# Fitting a minibinder to the helical face of McbR

The chemical problem at this site is that hydrophobic side chains lie close to a patch of arginines. A binder has to cover nonpolar surface while accommodating positive charges that are costly to pull out of water. The target is the HTH-type transcriptional regulator McbR from Kluyvera, possibly just one domain of it, and the binder has 84 residues. Every structure and binding outcome here is computed, not measured.

Target sequence: MVTREIAASQGISITPVREALLRLVSSGALQAAPAQAFMVPVLTHSGYREISQIRKNLEGMATATASAKVTPEEIGELNALSTLFHEAKVAGDITQMLKANYQFRFKIYACAEMPTLMTMIEQLWVRRAPAFIIYIRTL

Starting binder: EDLFDLIDSDSEEAFEAFLEEMTSAFPIDRDDIYIILEALFKKSGGNKEKTKEDFRKFIIKNLGLEEDSEVYDALDDFFDSLSQ

Backbone model:
């Protein structure tokens, strides 16, 4: 959004709006574009595709490592999450199905005991909105 | 009675094309698409046309797709390819 368009939508003068936008850019909440326009970061379709490809590789590494290390206790926890998923499926509760599937996947990654890799995976998931939410900024 | 029990070699190709269009157009994983479709199919009592229509409504409501006809064409192709 450009400074003039924001000011018009808010019914206020441009100078205070510009100063507020510059503070948001300096805090990392917005990014400055060429020609002094200010833009809300938007993840494009090509950006989603790139993130998905990187995630596929990192999550594959975590899963492969976890499969060699998983303990009977951890298998028990995965089975409990699988039961939650099945119960949600029987109930037709799509939201709970998606949550249980997310919890199951991240439990597998945690079993790899690779905390740096886990941090990278988590960061890429924050930048990808859930199926019901379009942008990171709604999280 | 699961939707994916209806998939054969021809519909598998159409499904893969649909998944490619969806994951290229939206911040959604293949697993999420599978989960949503199967849940909607169960809720419809195994009605393919209702499942397709409900999925279309779900995308519009939750993902905001308004004008990407290639996603909808691929969705139609997948459901048309399913055995009766």
């Amino acid at each position: 959004m450009v400074t003039r368009e924001i000011a018009a939508s808010q019914g206020i003068s441009i100078t205070p709006v510009r100063e507020a936008l510059l503070r948001l850019v300096s805090s990392g909440a917005l990014q400055a574009a060429p020609a002094q326009a200010f833009m809300v970061p938007v993840l494009t379709h090509s950006g989603y595709r790139e993130i998905s490809q990187i995630r596929k590789n990192l999550e594959g590494m975590a899963t492969a490592t976890a499969s060699a290390k998983v303990t009977p206790e951890e298998i028990g926890e995965l089975n409990a999450l699988s039961t939650l998923f099945h119960e949600a499926k029987v109930a037709g509760d799509i939201t709970q199905m998606l949550k249980a599937n997310y919890q199951f996947r991240f439990k597998i990654y945690a079993c790899a005991e690779m905390p740096t890799l886990m941090t990278m995976i988590e960061q890429l998931w924050v930048r990808r909105a859930p199926a019901f939410i379009i942008y990171i900024r709604t999280l | 009675e699961d939707l994916f029990d209806l998939i054969d070699s021809d519909s598998e190709e159409a499904f893969e094309a649909f998944l490619e269009e969806m994951t290229s157009a939206f911040p959604i994983d293949r697993d999420d698409i599978y989960i949503i479709l199967e849940a909607l199919f169960k809720k419809s009592g195994g009605n393919k046309e209702k499942t397709k229509e409900d999925f279309r409504k779900f995308i519009i409501k939750n993902l905001g797709l308004e004008e990407d006809s290639e996603v909808y064409d691929a969705l139609d192709d997948f459901f048309d390819s399913l055995s009766q």

Each trial is compared with the parent, meaning the best design so far. Substitutions are always in the binder, and a variant is carried forward only if it becomes the parent.

## Helix 2 and the end of helix 1

In the first trial, p.Asp2Ser + p.Asp32Ala + p.Ile35Leu + p.Ile36Val is expected to lower affinity sharply. In the parent, Asp32 pairs with target Arg128, and Ile35 nestles among target Phe85, Met97, Leu98 and Asn101. Asp2 and Ile36 only graze the target. The variant has no reliable docking, and the two well-connected positions are the likelier suspects.

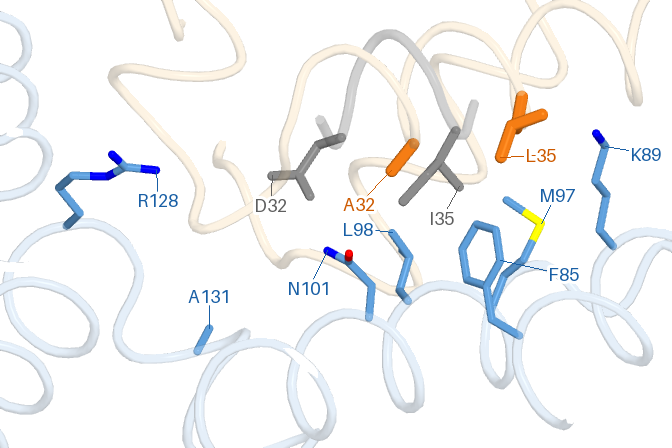
Binder p.Ile35Leu and p.Asp32Ala near target Phe85, Met97, Leu98 and Arg128, with old side chains gray, new ones orange and target residues blue. The close-ups each come from a single predicted structure, whose polar contacts are dashed; the text goes by what most predictions agree on, which may be fewer bonds.

The binder is next modified through p.Ser24Leu + p.Ala39Val, and its predicted affinity falls. Leucine cannot make Ser24's hydrogen bond to target Arg49, and valine adds branching where Ala39 meets target Ile94. Either could explain why the binding mode becomes uncertain.

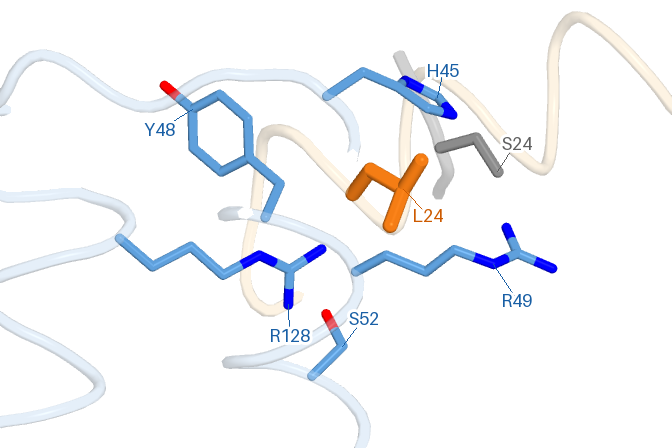
Binder p.Ser24Leu near target His45, Tyr48 and Arg49.

With p.Ala25Gln + p.Ala39Asp + p.Lys42Phe + p.Lys43Gly, the binder is predicted to bind less avidly. No convincing complex emerges. A carboxylate beside hydrophobic target Ile94 could be costly, as could losing Lys42's hydrogen bonds to the backbone of target Lys89 and Val90.

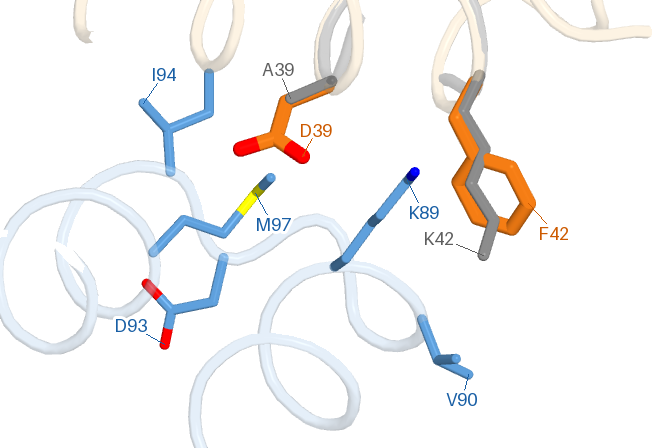
Binder p.Ala39Asp and p.Lys42Phe, overlaid on the parent's pose, near target Lys89, Val90 and Ile94.

After p.Ser24Gly + p.Asp32Leu + p.Ile35Leu + p.Ala39Pro, the modelled hold on the target is looser than the parent's. Placement is again uncertain. Proline may distort helix 2, but the loss of the acid facing target Arg128 is another candidate.

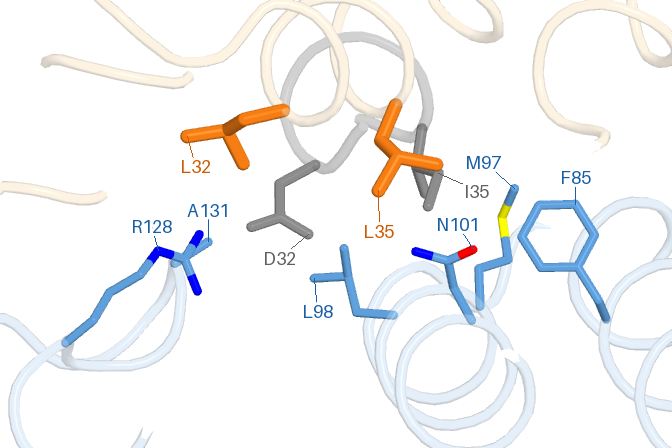
Binder p.Ile35Leu and p.Asp32Leu, overlaid on the parent's pose, near target Phe85, Leu98 and Arg128.

On its own, p.Asp32Ser is expected to lower affinity. Aspartate rests against target Leu98 and forms a salt bridge with target Arg128, whereas the serine variant finds no dependable position. Polarity alone seems insufficient here, and charge or reach may matter.

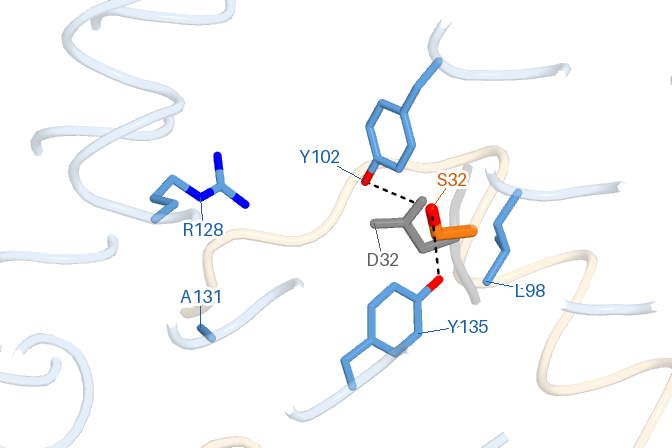
Binder p.Asp32Ser near target Leu98, Arg128 and Tyr135.

When p.Asp31Glu lengthens the neighbouring acid, predicted affinity holds steady. A salt bridge to target Arg105 gives way to a hydrogen bond with target Asn101. The binder shifts, bringing its Pro27 against target Arg128 and Ala129 while its Asp32 loses the Arg128 bridge, which therefore looks dispensable in this pose.

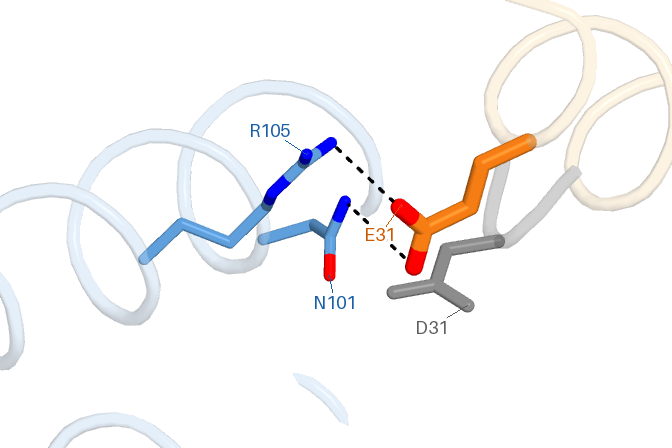
Binder p.Asp31Glu near target Asn101 and Arg105.

With p.Ile36Met, the binder is predicted to bind much as before. Isoleucine only brushes target Ile94, while the longer methionine reaches target Leu139. As the binder moves, target Lys89 swaps binder Glu38 and Lys42 for Asp2, so gains and losses may cancel.

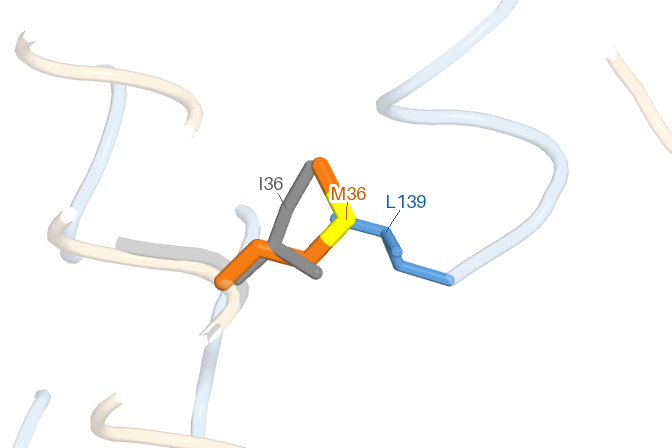
Binder p.Ile36Met near target Leu139, with the parent overlaid on the new pose.

After p.Ala25Lys, the modelled grip is about as tight as the parent's. The backbone hydrogen bond from position 25 to target His45 disappears, and lysine finds no lasting partner. Binder Glu38 and Lys42 also let go of target Lys89, suggesting that these outlying contacts contribute little.

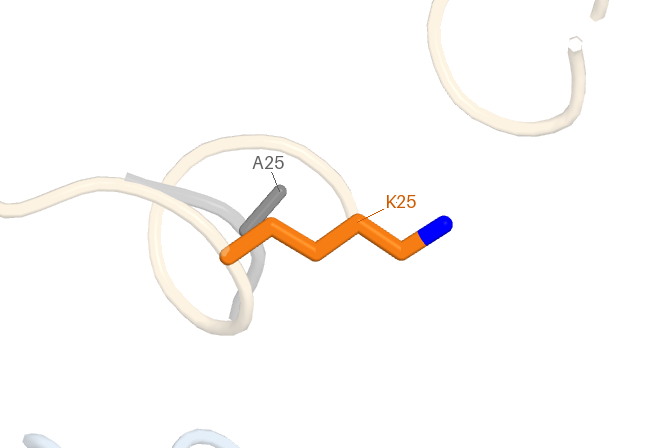
Binder p.Ala25Lys, with the parent overlaid on the new pose and no target residue close enough to draw.

The pair p.Ala25Leu + p.Phe58Gln is expected to lower affinity. The parent's contacts do not explain the poorly defined complex: position 25 tolerates lysine, and Phe58 has no persistent target partner. Losing an aromatic from helix 3 might weaken the binder's own fold.

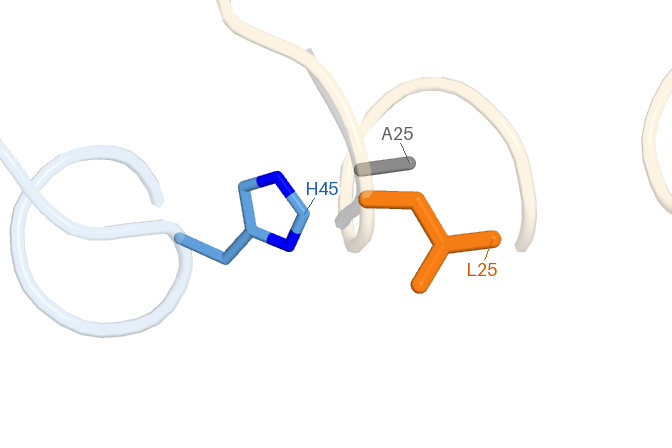
Binder p.Ala25Leu, overlaid on the parent's pose, near target His45.

## The far end of helix 2 and the rim

Through p.Ala39Gly the binder loses a methyl group, and its predicted affinity rises greatly, making this the new parent. Alanine presses on target Ile94, whereas glycine just skims target Gly92, Ile94 and Met97. The binder resettles, with its Asp2 pairing with target Lys89, its Asp31 bonding to target Asn101 and its Lys43 meeting target Gly92. Glycine usually costs helix stability, but here the methyl probably obstructs a better fit. That would also agree with the earlier variants carrying larger residues at 39.

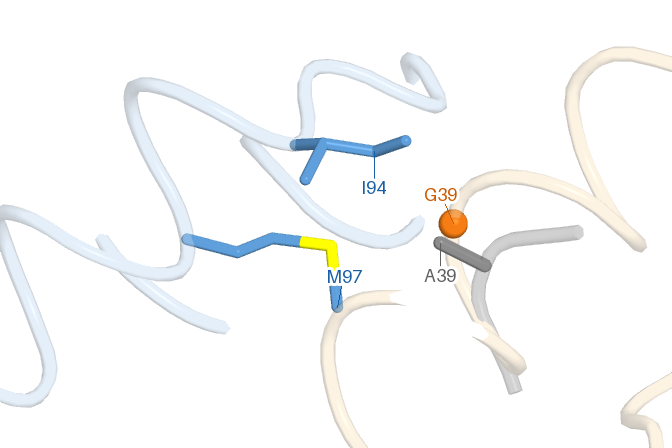
Binder p.Ala39Gly near target Ile94 and Met97.

With p.Ser24Tyr + p.Lys42Ser, the binder is predicted to bind more avidly, and both substitutions are kept. Both old residues make only glancing contact in the parent. Now the tyrosine ring lies against target His45, and the short serine rests on target Lys89 and hydrogen-bonds to its backbone. Binder Asn62 also settles against target Thr138 as the pose moves. Neither substitution can be credited alone.

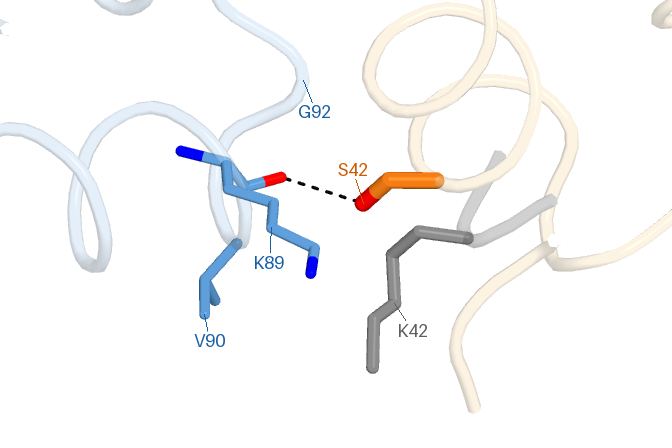
Binder p.Lys42Ser near target Lys89, Val90 and Gly92.

## The acidic patch and its neighbours

After p.Tyr24Ala + p.Asp32Tyr + p.Asn62Glu + p.Leu65Ile, the modelled hold is looser than the parent's. Ala24 makes a backbone hydrogen bond to target His45 but has no ring to lay against it. Tyr32 reaches target Trp125 and Phe132, giving up aspartate's polar links to target Arg128 and Tyr135. Glu62 loses target Thr138, and position 65 stays out of contact. The added aromatic packing apparently cannot cover these losses.

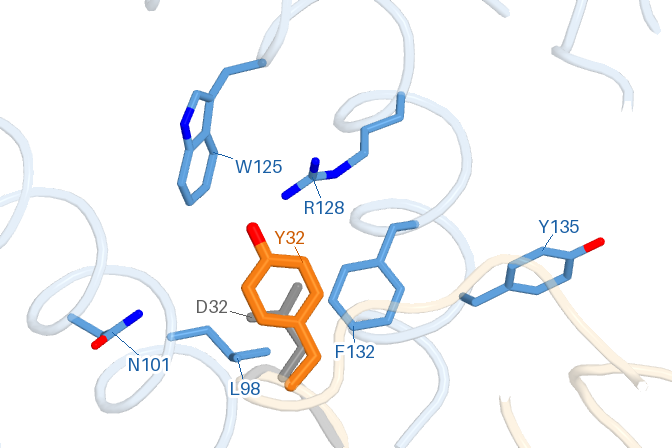
Binder p.Asp32Tyr near target Trp125, Arg128, Phe132 and Tyr135.

On the present parent, p.Asp31Glu is expected to leave affinity intact. This time glutamate keeps the salt bridge with target Arg105, lies along that side chain and hydrogen-bonds to target Asn101. The extra contacts bring no clear benefit, perhaps because a longer side chain loses more freedom on binding.

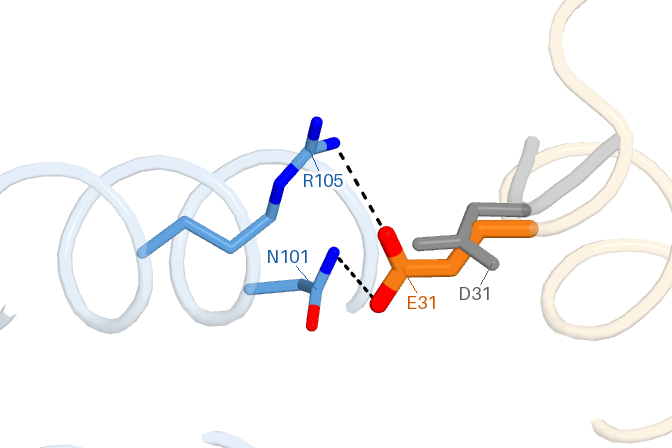
Binder p.Asp31Glu beside target Asn101 and Arg105.

The binder is then modified through p.Asp32Glu, and its predicted affinity holds steady. Glutamate retains target Leu98 and the Arg128 salt bridge, while exchanging target Tyr135 for Phe132. Set beside the serine result, this suggests that the carboxylate matters more than its exact reach.

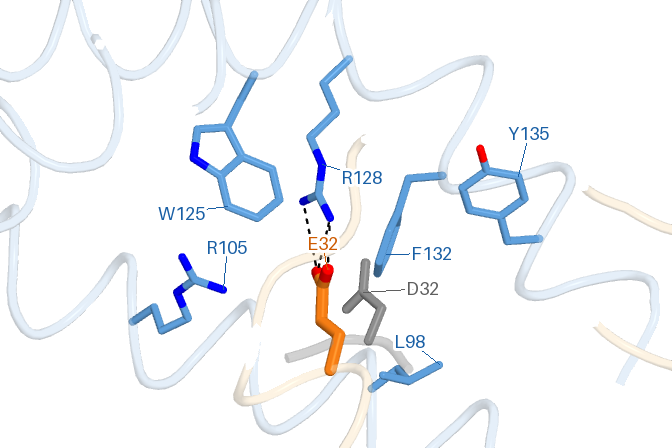
Binder p.Asp32Glu near target Leu98, Arg128, Phe132 and Tyr135.

With p.Asp29Trp + p.Asp32Tyr + p.Ile35Phe + p.Phe58Ile, the binder is predicted to bind far less avidly. In the parent, Asp29 bridges target Arg55 and Arg128 and hydrogen-bonds to target Tyr48, while Phe58 now covers target Tyr135 and Leu139. The variant has no credible binding mode. Removing acids from beside the arginines while crowding Ile35's niche is a plausible cause.

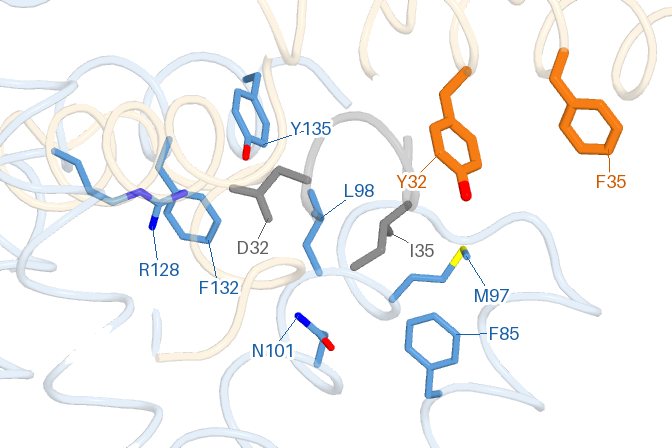
Binder p.Ile35Phe and p.Asp32Tyr, overlaid on the parent's pose, near target Phe85, Leu98, Arg128 and Tyr135.

After p.Leu19Val + p.Thr23Gln + p.Asp31Glu + p.Lys43Arg, the modelled hold is tighter, and this becomes the parent. Position 23, previously unengaged, gains a backbone hydrogen bond to target His45. Where lysine only grazes target Gly92, Arg43 bonds to its backbone and leans on target Ile94. Glu31 again engages target Asn101 and Arg105, and position 19 touches nothing consistently. Since p.Asp31Glu alone is neutral, the gain probably depends on the other substitutions.

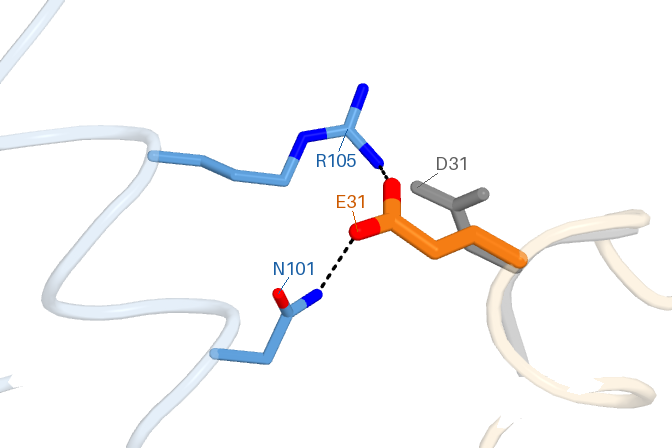
Binder p.Asp31Glu with target Asn101 and Arg105.

## The loop and the hydrophobic face

The pair p.Tyr24Ala + p.Gly39Ala is expected to lower affinity sharply. Position 24 all but leaves target His45, and the restored methyl at 39 presses on target Gly92 and Ile94. Binder Phe26 and Phe58 both come off target Tyr135. This fits the idea that alanine props the interface apart, although losing the tyrosine may contribute.

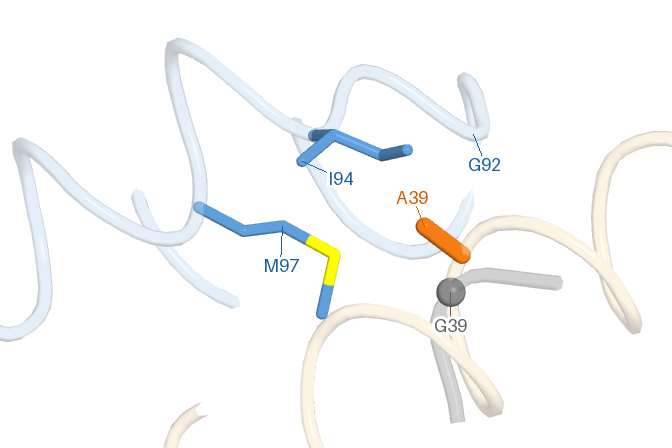
Binder p.Gly39Ala near target Gly92, Ile94 and Met97.

When p.Pro27Leu + p.Asp32Phe is introduced, predicted affinity falls. Leu27 keeps target Tyr48 but trades target Ala131 for Leu43. Phe32 meets target Trp125 in place of Leu98 and Tyr135. The binder shifts, and its Phe26 and Ile28 also leave target Tyr135. A looser loop, the missing carboxylate or both could be responsible.

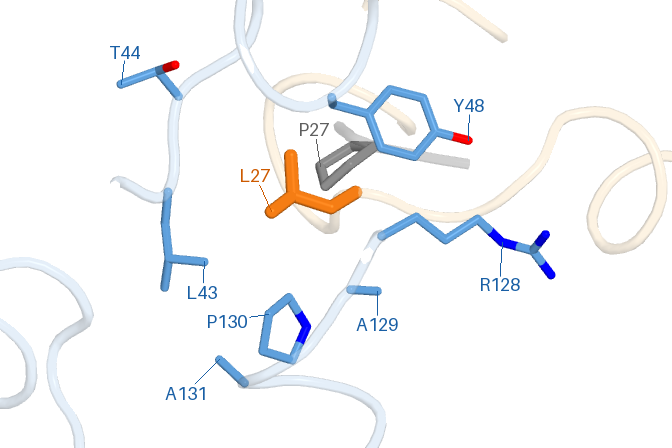
Binder p.Pro27Leu near target Leu43, Tyr48 and Ala131.

With p.Ile35Ala + p.Leu40Phe, the binder is predicted to bind less avidly. Alanine still touches target Phe85 but no longer reaches Met97, Leu98 or Asn101. Phe40 lies on target Ile94 just as leucine does, and binder Gln23 and Tyr24 lose contacts with target His45. An underfilled niche at 35 is the simpler explanation, though neither substitution is tested alone.

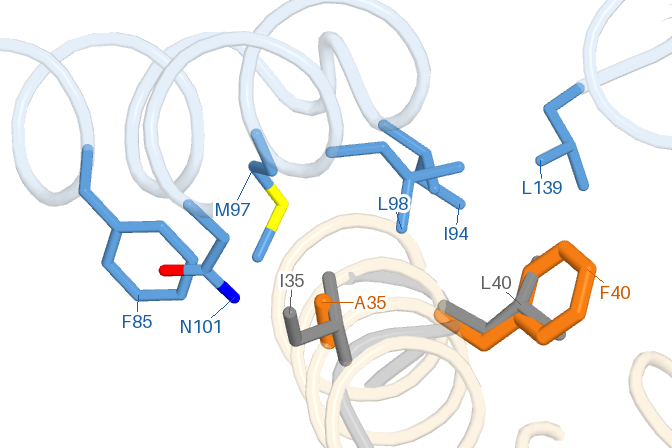
Binder p.Ile35Ala and p.Leu40Phe near target Phe85, Ile94, Met97 and Leu98.

## What this surface asks of a binder

The best design overall carries p.Leu19Val + p.Thr23Gln + p.Ser24Tyr + p.Asp31Glu + p.Ala39Gly + p.Lys42Ser + p.Lys43Arg. It is predicted to bind far better than the starting binder, with a confidently modelled interface.

Final binder: EDLFDLIDSDSEEAFEAFVEEMQYAFPIDREDIYIILEGLFSRSGGNKEKTKEDFRKFIIKNLGLEEDSEVYDALDDFFDSLSQ

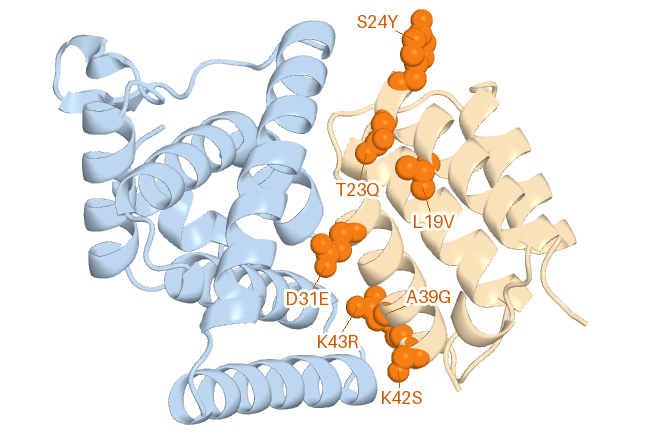
The final complex, with the target pale blue, the binder pale orange and side chains that differ from the start as orange spheres.

The predictions favor acids on the binder's loop and early helix 2. Asp29 faces target Arg55 and Arg128, and either acid at 31 can pair with target Arg105. Position 32 also prefers an acid, although in the final complex its polar partner is target Tyr135 rather than Arg128.

For the hydrophobic face, they favor binder Ile35 among target Phe85, Met97 and Leu98, with Ile36 and Leu40 on target Ile94. Glycine at 39 is the clearest single gain, apparently because it leaves room. Binder Pro27 against target Tyr48, and Phe26 and Phe58 against target Tyr135, complete the packing.

At the rim, the favored combinations place binder Gln23 and Tyr24 by target His45, with Ser42 and Arg43 bonding to the backbone of target Lys89 and Gly92. The predictions argue against any side chain at 39 and against neutral residues at 32. With less certainty, because these changes never come alone, they also discourage replacing Pro27, Asp29, Ile35 or Phe58.